Nanobody mutations against methylmalonyl-CoA epimerase

The target is methylmalonyl-CoA epimerase from Alphaproteobacteria, possibly a single domain of it: MDNKKVNHIAIAVPNIEKAALSWEKALGMEKSEIMILKDHGVKVVFLEFANLKIELLEPLNNESPITKFLKKNPKGGIHHICFEIKNIRDTIKVLKEKKINILGDGNPKNGAHEKPVIFLHPNDLSGTLVELEET

The starting nanobody, numbered sequentially along its chain: EVQLQESGGGLVQAGGSLRLSCAASGRTDDIDAMGWFRQAPGKEREFVAEINELYDMTYYADSVKGRFTISRDNAKNTVYLQMNSLKPEDTAVYYCAAIGDDTSDYSYWGQGTQVTVSS

Backbone model:
């Protein structure tokens, strides 16, 4: 195995302050400050575990890329899982050889953490949206 | 039930551009994804592009990456396919299609619109 680690599990929520309090109450996790990621259309809070992060996402407006998800999941829900990878260009080559479908134009984009990322088509992964982030 | 109506096909010179439109009506809140397929004479229907409504993400066949762009106008329930740098091999009937939340694959189809690219 390629030493892949889960970086975060992203959870879309209708209200990030309320959600962060509920998660802290239930599990006793440390939360980050709220970050506004205007270019990504979301507010973000991280809840740090020893081995991964929970990333809470709230839409900034009705044009947010997560707005439709929340309309279908009004109480919130897991939006995607992010795994860390070492070399995104090598990974893309291998994924194409294996016929795993990469979303967008197939090229890495700058992610919310200022790292190159790609997303894999959910149909290849049991309906799960998977993000791969280069570290 | 979802109904799909394509428009925008026609004849264009190689190197040119066309924009196809697909208007969705009926139970449009039940659409999980919309896409474009094409079928050239004597060939099987092939995937071209998809926009996933749930995650607001796109996906393209390798043969069209960098030349075609799928987009949507949520206010009009309309999906577009902007086709640039057209080649004669892009000549086909283009079909709009949708995945509803009641299906796991493309089950709603438009009637098709002809695109002809002359050299």
């Amino acid at each position: 195995m390629d030493n892949k680690k889960v970086n975060h599990i992203a959870i879309a929520v209708p209200n990030i302050e309320k959600a962060a309090l509920s998660w802290e109450k239930a599990l006793g996790m440390e939360k980050s400050e709220i970050m506004i990621l205007k270019d990504h259309g979301v507010k973000v809070v991280f809840l740090e575990f020893a081995n991964l992060k929970i990333e809470l996402l709230e839409p900034l407006n009705n044009e947010s890329p997560i707005t439709k998800f929340l309309k279908k999941n009004p109480k919130g829900g897991i939006h995607h899982i992010c795994f860390e990878i070492k070399n995104i260009r090598d990974t893309i080559k291998v994924l194409k050889e294996k016929k795993i479908n990469i979303l967008g134009d197939g090229n890495p984009k700058n992610g919310a953490h200022e790292k190159p990322v790609i997303f894999l088509h959910p149909n290849d992964l049991s309906g799960t949206l998977v993000e791969l982030e280069e570290t | 039930e979802v109904q799909l109506q394509e428009s925008g096909g026609g004849l264009v010179q190689a190197g040119g551009s066309l924009r196809l439109s697909c208007a969705a009506s009926g139970r449009t809140d039940d659409i999980d994804a919309m896409g474009w397929f094409r079928q050239a004479p004597g060939k099987e229907r092939e995937f071209v592009a998809e926009i996933n409504e749930l995650y607001d993400m796109t996906y393209y066949a390798d043969s069209v990456k960098g030349r075609f762009t799928i987009s949507r106008d949520n206010a009009k329930n309309t999906v577009y396919l902007q086709m640039n740098s057209l080649k004669p091999e892009d000549t086909a009937v283009y079909y709009c299609a949708a995945i509803g939340d009641d299906t796991s694959d493309y089950s709603y189809w438009g009637q098709g619109t002809q695109v002809t690219v002359s050299s």

Every structure and outcome here is a model's prediction rather than a laboratory measurement.

L54F/Y55H changes CDR2, where L54 rests against target F69 and K72, and Y55 against target F69, H79, P122 and L129. Set against the starting design, this mutant is a much weaker predicted binder, and it also carries D56I, at a residue that touched target P65.

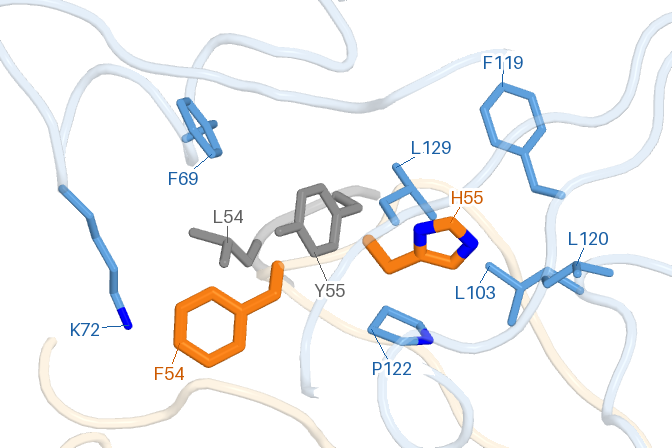
L54F and Y55H overlaid on the earlier pose near target F69, K72 and L129, with old side chains gray, new ones orange and target residues blue. The close-ups each come from a single predicted structure, whose polar contacts are dashed; the text follows the consensus of the predictions, so the two can differ.

D32E/T58I lengthens the CDR1 aspartate that forms a salt bridge with target K72 and replaces the CDR2 threonine whose backbone hydrogen-bonds to target G104. Modelled with the target, it appears to bind more weakly. The backbone bond survives, but E32 only grazes K72, which pairs with binder D101 instead. Glutamate may be too long for the original pairing, though T58I could also contribute.

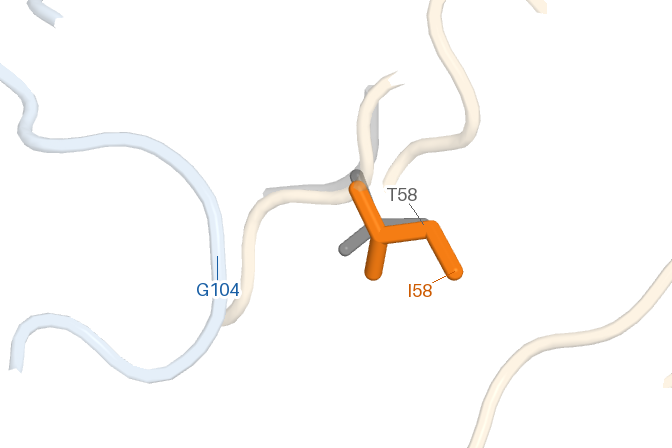
T58I beside target G104.

D30H/D32Y/M57I alters D30, which brushes target K72, its salt-bridging neighbour D32, and M57, which lies against target L103, F119 and L129. With these mutations, binding is predicted to weaken sharply, and the model cannot place the binder reliably. Two negative charges near the lysine are gone, and branched isoleucine may fit the hydrophobic patch less well than flexible methionine.

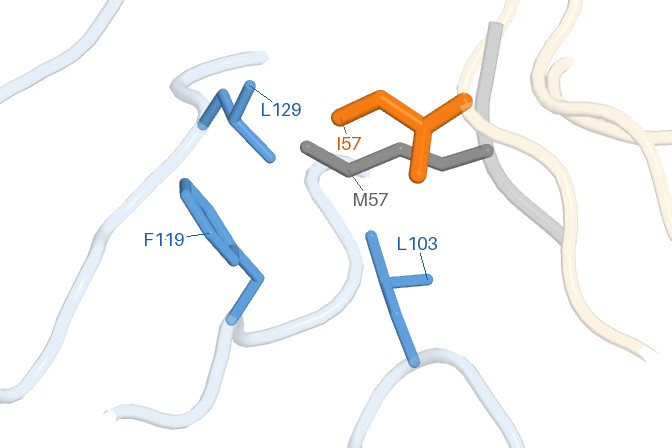
M57I with target L103, F119 and L129.

L54I/Y59F changes the leucine on target F69 and K72, and the CDR2 tyrosine that touches target N101, L103 and H121 and hydrogen-bonds to N101. The change seems to help predicted binding, and this becomes the working design. I54 keeps its neighbours and adds a backbone hydrogen bond with F69, while binder D101 gains a salt bridge to K72. F59 covers the same surface without the hydroxyl, suggesting that the bond to N101 is dispensable.

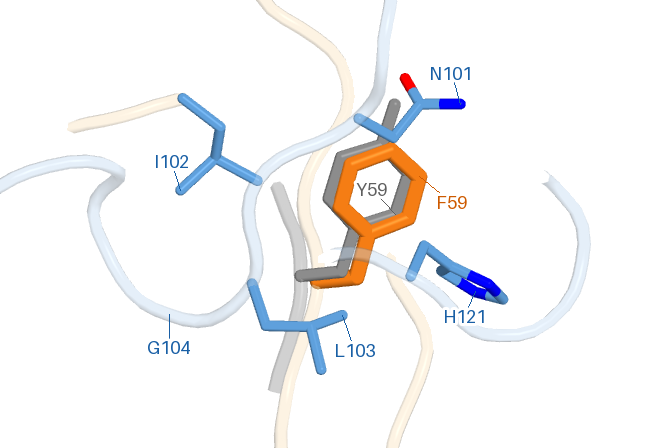
Y59F with target N101, L103 and H121.

E53D/I54Y/Y55K shortens a glutamate at the edge of target K68 and replaces the two residues covering target F69. The predicted effect on binding is a large reduction, with no dependable placement of the binder. Tyrosine may crowd position 54, and lysine at 55 would bring charge onto a largely hydrophobic surface.

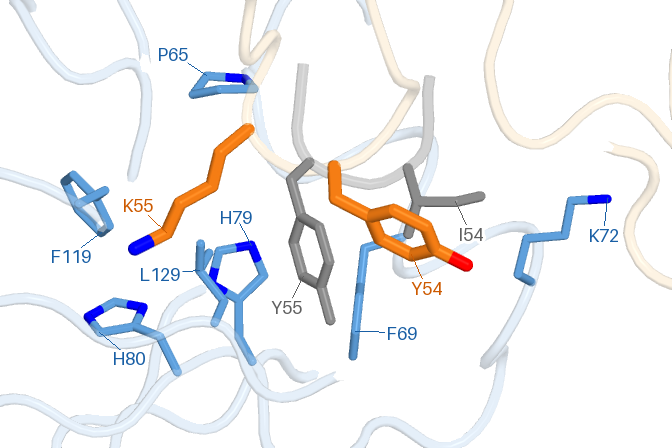
I54Y and Y55K overlaid on the earlier pose near target F69, K72, H79 and L129.

I54L/M57L puts leucine at both the site on target F69 and K72 and the site on target L103, F119 and L129. Against the working design, the mutant is a much weaker predicted binder. Both leucines keep those neighbours and binder K65 touches target D105, but the backbone bond to F69 disappears. Side-chain shape probably matters here as well as hydrophobicity.

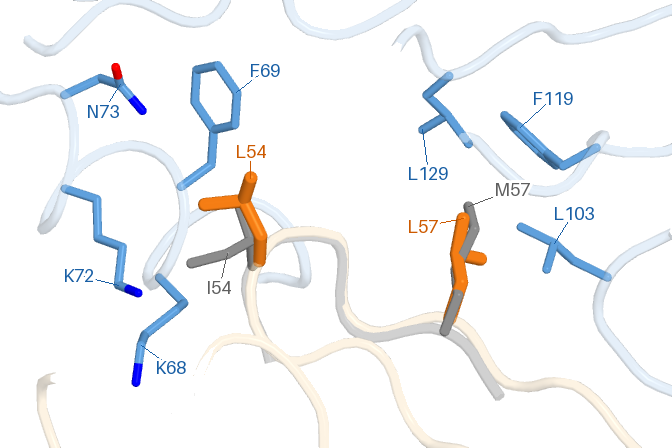
I54L and M57L with target F69, K72, L103, F119 and L129.

D30E/A33V enlarges two CDR1 residues, of which D30 only skims target K72 and A33 has no lasting target contact. In the modelled complex, the mutant appears to bind more strongly, and it becomes the working design. Neither new residue holds a steady contact, so any benefit may come indirectly through the shape of the loop.

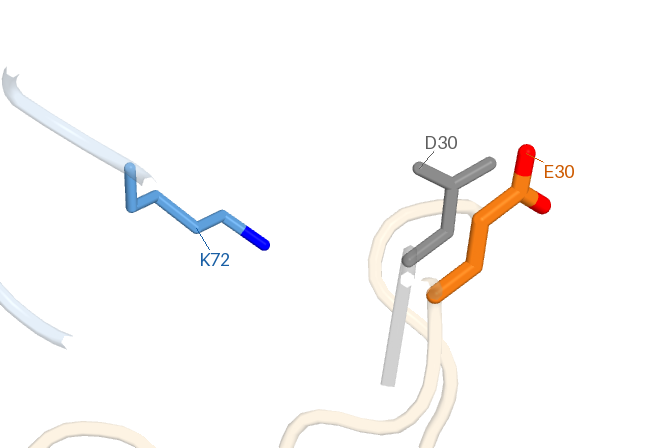
D30E near target K72.

E53D/I54L/F59Y shortens the glutamate now resting on target K68 and restores the starting residues at the sites on target F69 and L103. With these mutations, binding is expected to weaken greatly. D53 forms a salt bridge with K68 and Y59 regains its hydrogen bond to target N101, but the backbone bond to F69 and the bridge from binder D101 to target K72 are lost. The new polar contacts apparently cannot make up for undoing L54I/Y59F.

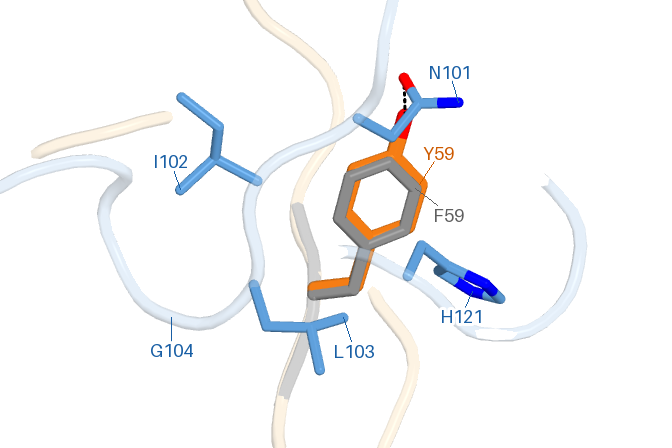
F59Y with target N101, L103 and H121.

F59M/D101E replaces the ring lying on target N101, L103 and H121 and lengthens the CDR3 aspartate paired with target K72. The change seems to hurt predicted binding badly. Both new residues keep those contacts, while binder K65 comes close to target K96. That repulsion between like charges, or the loss of a flat ring, may contribute.

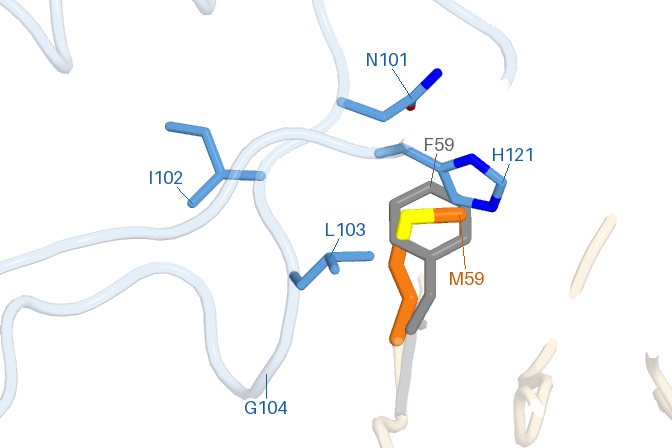
F59M with target N101, L103 and H121.

D32W/D56T/F59Y alters the binder's contacts with target K72, P65 and the surface around L103, respectively. The computed effect on binding is a steep reduction, and the binder finds no convincing position. Tyrosine at 59 is compatible with the starting complex, so suspicion falls more on bulky, uncharged W32 or on T56.

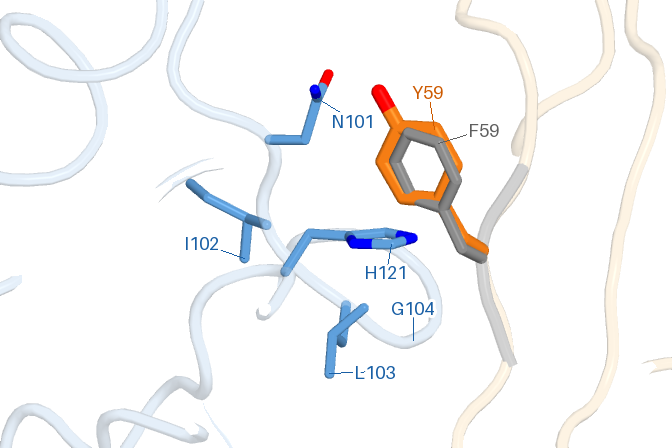
F59Y overlaid on the earlier pose near target N101, L103 and H121.

E50H/F59Q changes two CDR2 residues that meet target H121, E50 through a hydrogen bond and F59 through its ring. The mutant is a far weaker predicted binder than the working design, and its placement is uncertain. Histidine may not reproduce the carboxylate's bond, and polar glutamine is probably a poor partner for target L103.

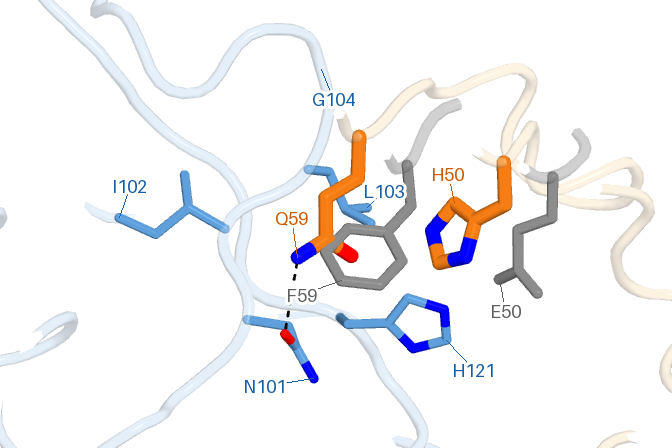
E50H and F59Q with target N101, L103 and H121.

Y55M/F59Y swaps the ring against target F69, H79 and L129 for methionine and adds a hydroxyl to the ring beside target N101. Modelled with the target, it looks like a much weaker binder, with no trustworthy arrangement. Since the starting design accommodates Y59, Y55M is the likelier cause, perhaps because a thin chain cannot fill the tyrosine's space.

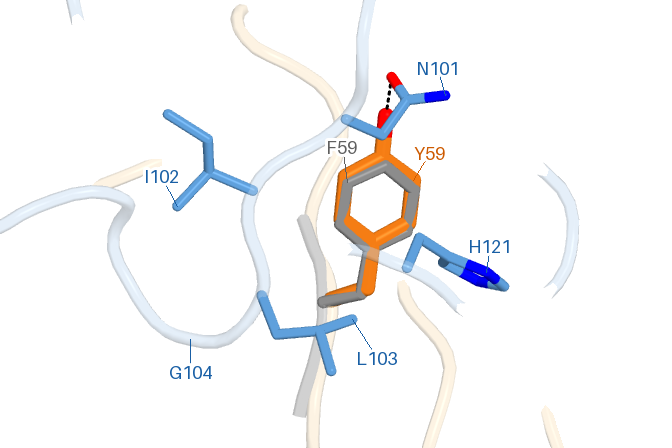
F59Y beside target N101, L103 and H121.

D56Y/F59A adds a ring at the residue touching target P65 and removes the one on target N101, L103 and H121. With this pair, binding is predicted to weaken. Y56 still meets P65, but A59 hardly reaches its neighbours and binder M57 loses target L129. Binder K65 gains a hydrogen bond to the backbone of target I102. Reduced packing plausibly explains the decline, although the complex still forms without a ring at 59.

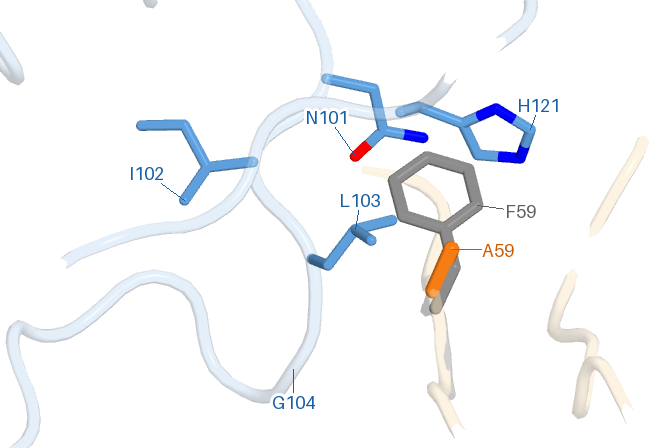
F59A with target N101, L103, G104 and H121.

D32S/F59S puts serine in place of the aspartate paired with target K72 and the ring over target L103. The change seems to hurt predicted binding severely, leaving the binder's position unresolved. Small, polar serine supplies neither the charge nor the nonpolar surface, so two parts of the interface may loosen together.

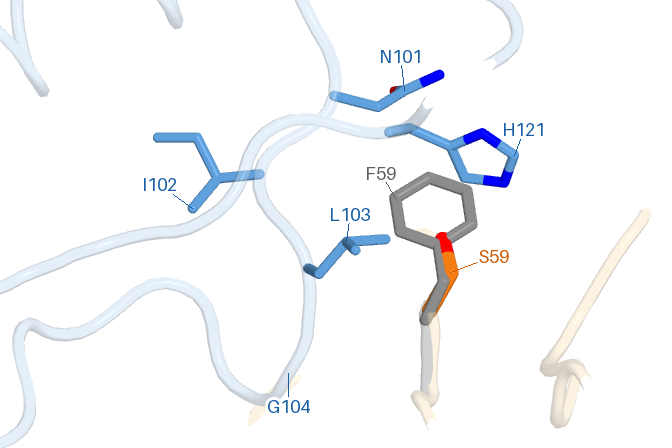
F59S with target N101, L103 and H121.

E50K/T58I/F59L changes the hydrogen-bond partners of target H121 and G104, along with the ring over target L103. The predicted effect on binding is a large reduction, and no reliable complex emerges. T58I keeps its backbone bond in the earlier D32E/T58I mutant, so the charge reversal beside H121 or the lost ring is more suspect.

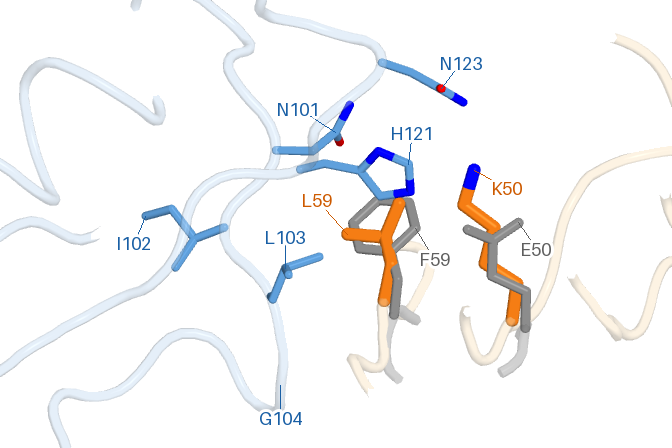
E50K and F59L with target N101, L103, H121 and N123.

D32N/M34V/S107G neutralizes the aspartate paired with target K72 and shrinks two residues, in CDR1 and CDR3, that have no steady target contact. The mutant is a stronger predicted binder and becomes the working design. N32 hydrogen-bonds to K72, while V34 and G107 stay off the interface. Asparagine keeps aspartate's reach, and binder D101 still offers K72 a charge, which may make the swap tolerable. The contacts do not show which mutation brings the gain.

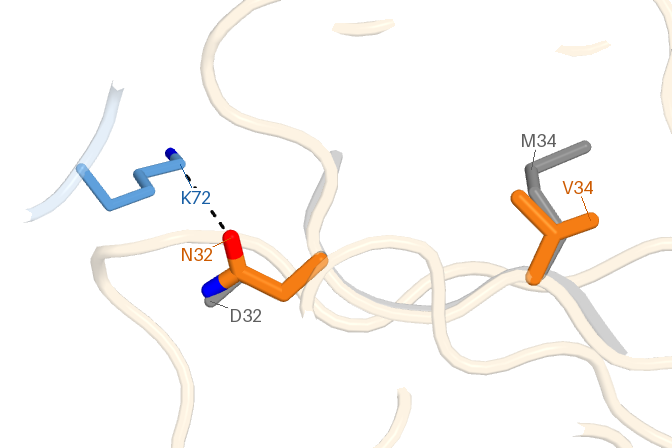
D32N and M34V, shown with target K72.

E30S/D56G trims the glutamate that skirts target K72 and removes the side chain resting on target P65. In the modelled complex, it appears to bind far more weakly. S30 remains marginal and G56 scarcely reaches P65, although binder I54 recovers the backbone bond to target F69 that the working design lacks. Lost contact, a more flexible CDR2 or less negative charge near K72 could each contribute.

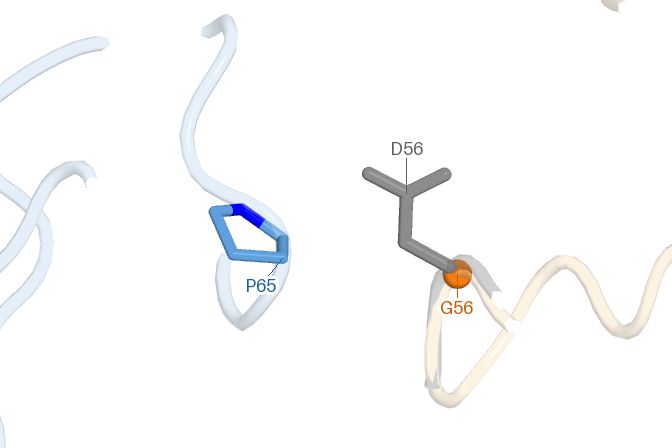
D56G beside target P65.

The best design overall combines L54I/Y59F, D30E/A33V and D32N/M34V/S107G. It has a confidently modelled interface and is predicted to bind far better than the start: EVQLQESGGGLVQAGGSLRLSCAASGRTDEINVVGWFRQAPGKEREFVAEINEIYDMTFYADSVKGRFTISRDNAKNTVYLQMNSLKPEDTAVYYCAAIGDDTSDYGYWGQGTQVTVSS

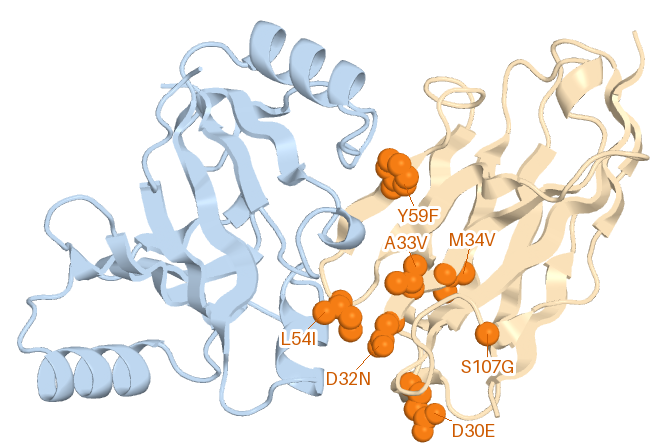
The final complex, with the target pale blue, the binder pale orange and side chains that differ from the start as orange spheres.

The predictions favor an interface carried by CDR2, with isoleucine at 54 against target F69 and K72, tyrosine at 55 against F69, H79 and L129, methionine at 57 against L103, F119 and L129, and phenylalanine at 59 over N101, I102, L103 and H121. Around these, they favor keeping binder E50 bonded to target H121, binder E53 paired with target K68, binder D56 on target P65, and the backbone of binder T58 bonded to target G104. Target K72 is best served by short polar or acidic partners, here binder N32 and D101, together with the backbone of binder D29.

The predictions disfavor rings at binder positions 32 and 54, branched replacements for M57, small or polar residues at 59, and the loss of E50, Y55 or D56. Every mutant changes several residues at once, so these preferences are inferences from combinations.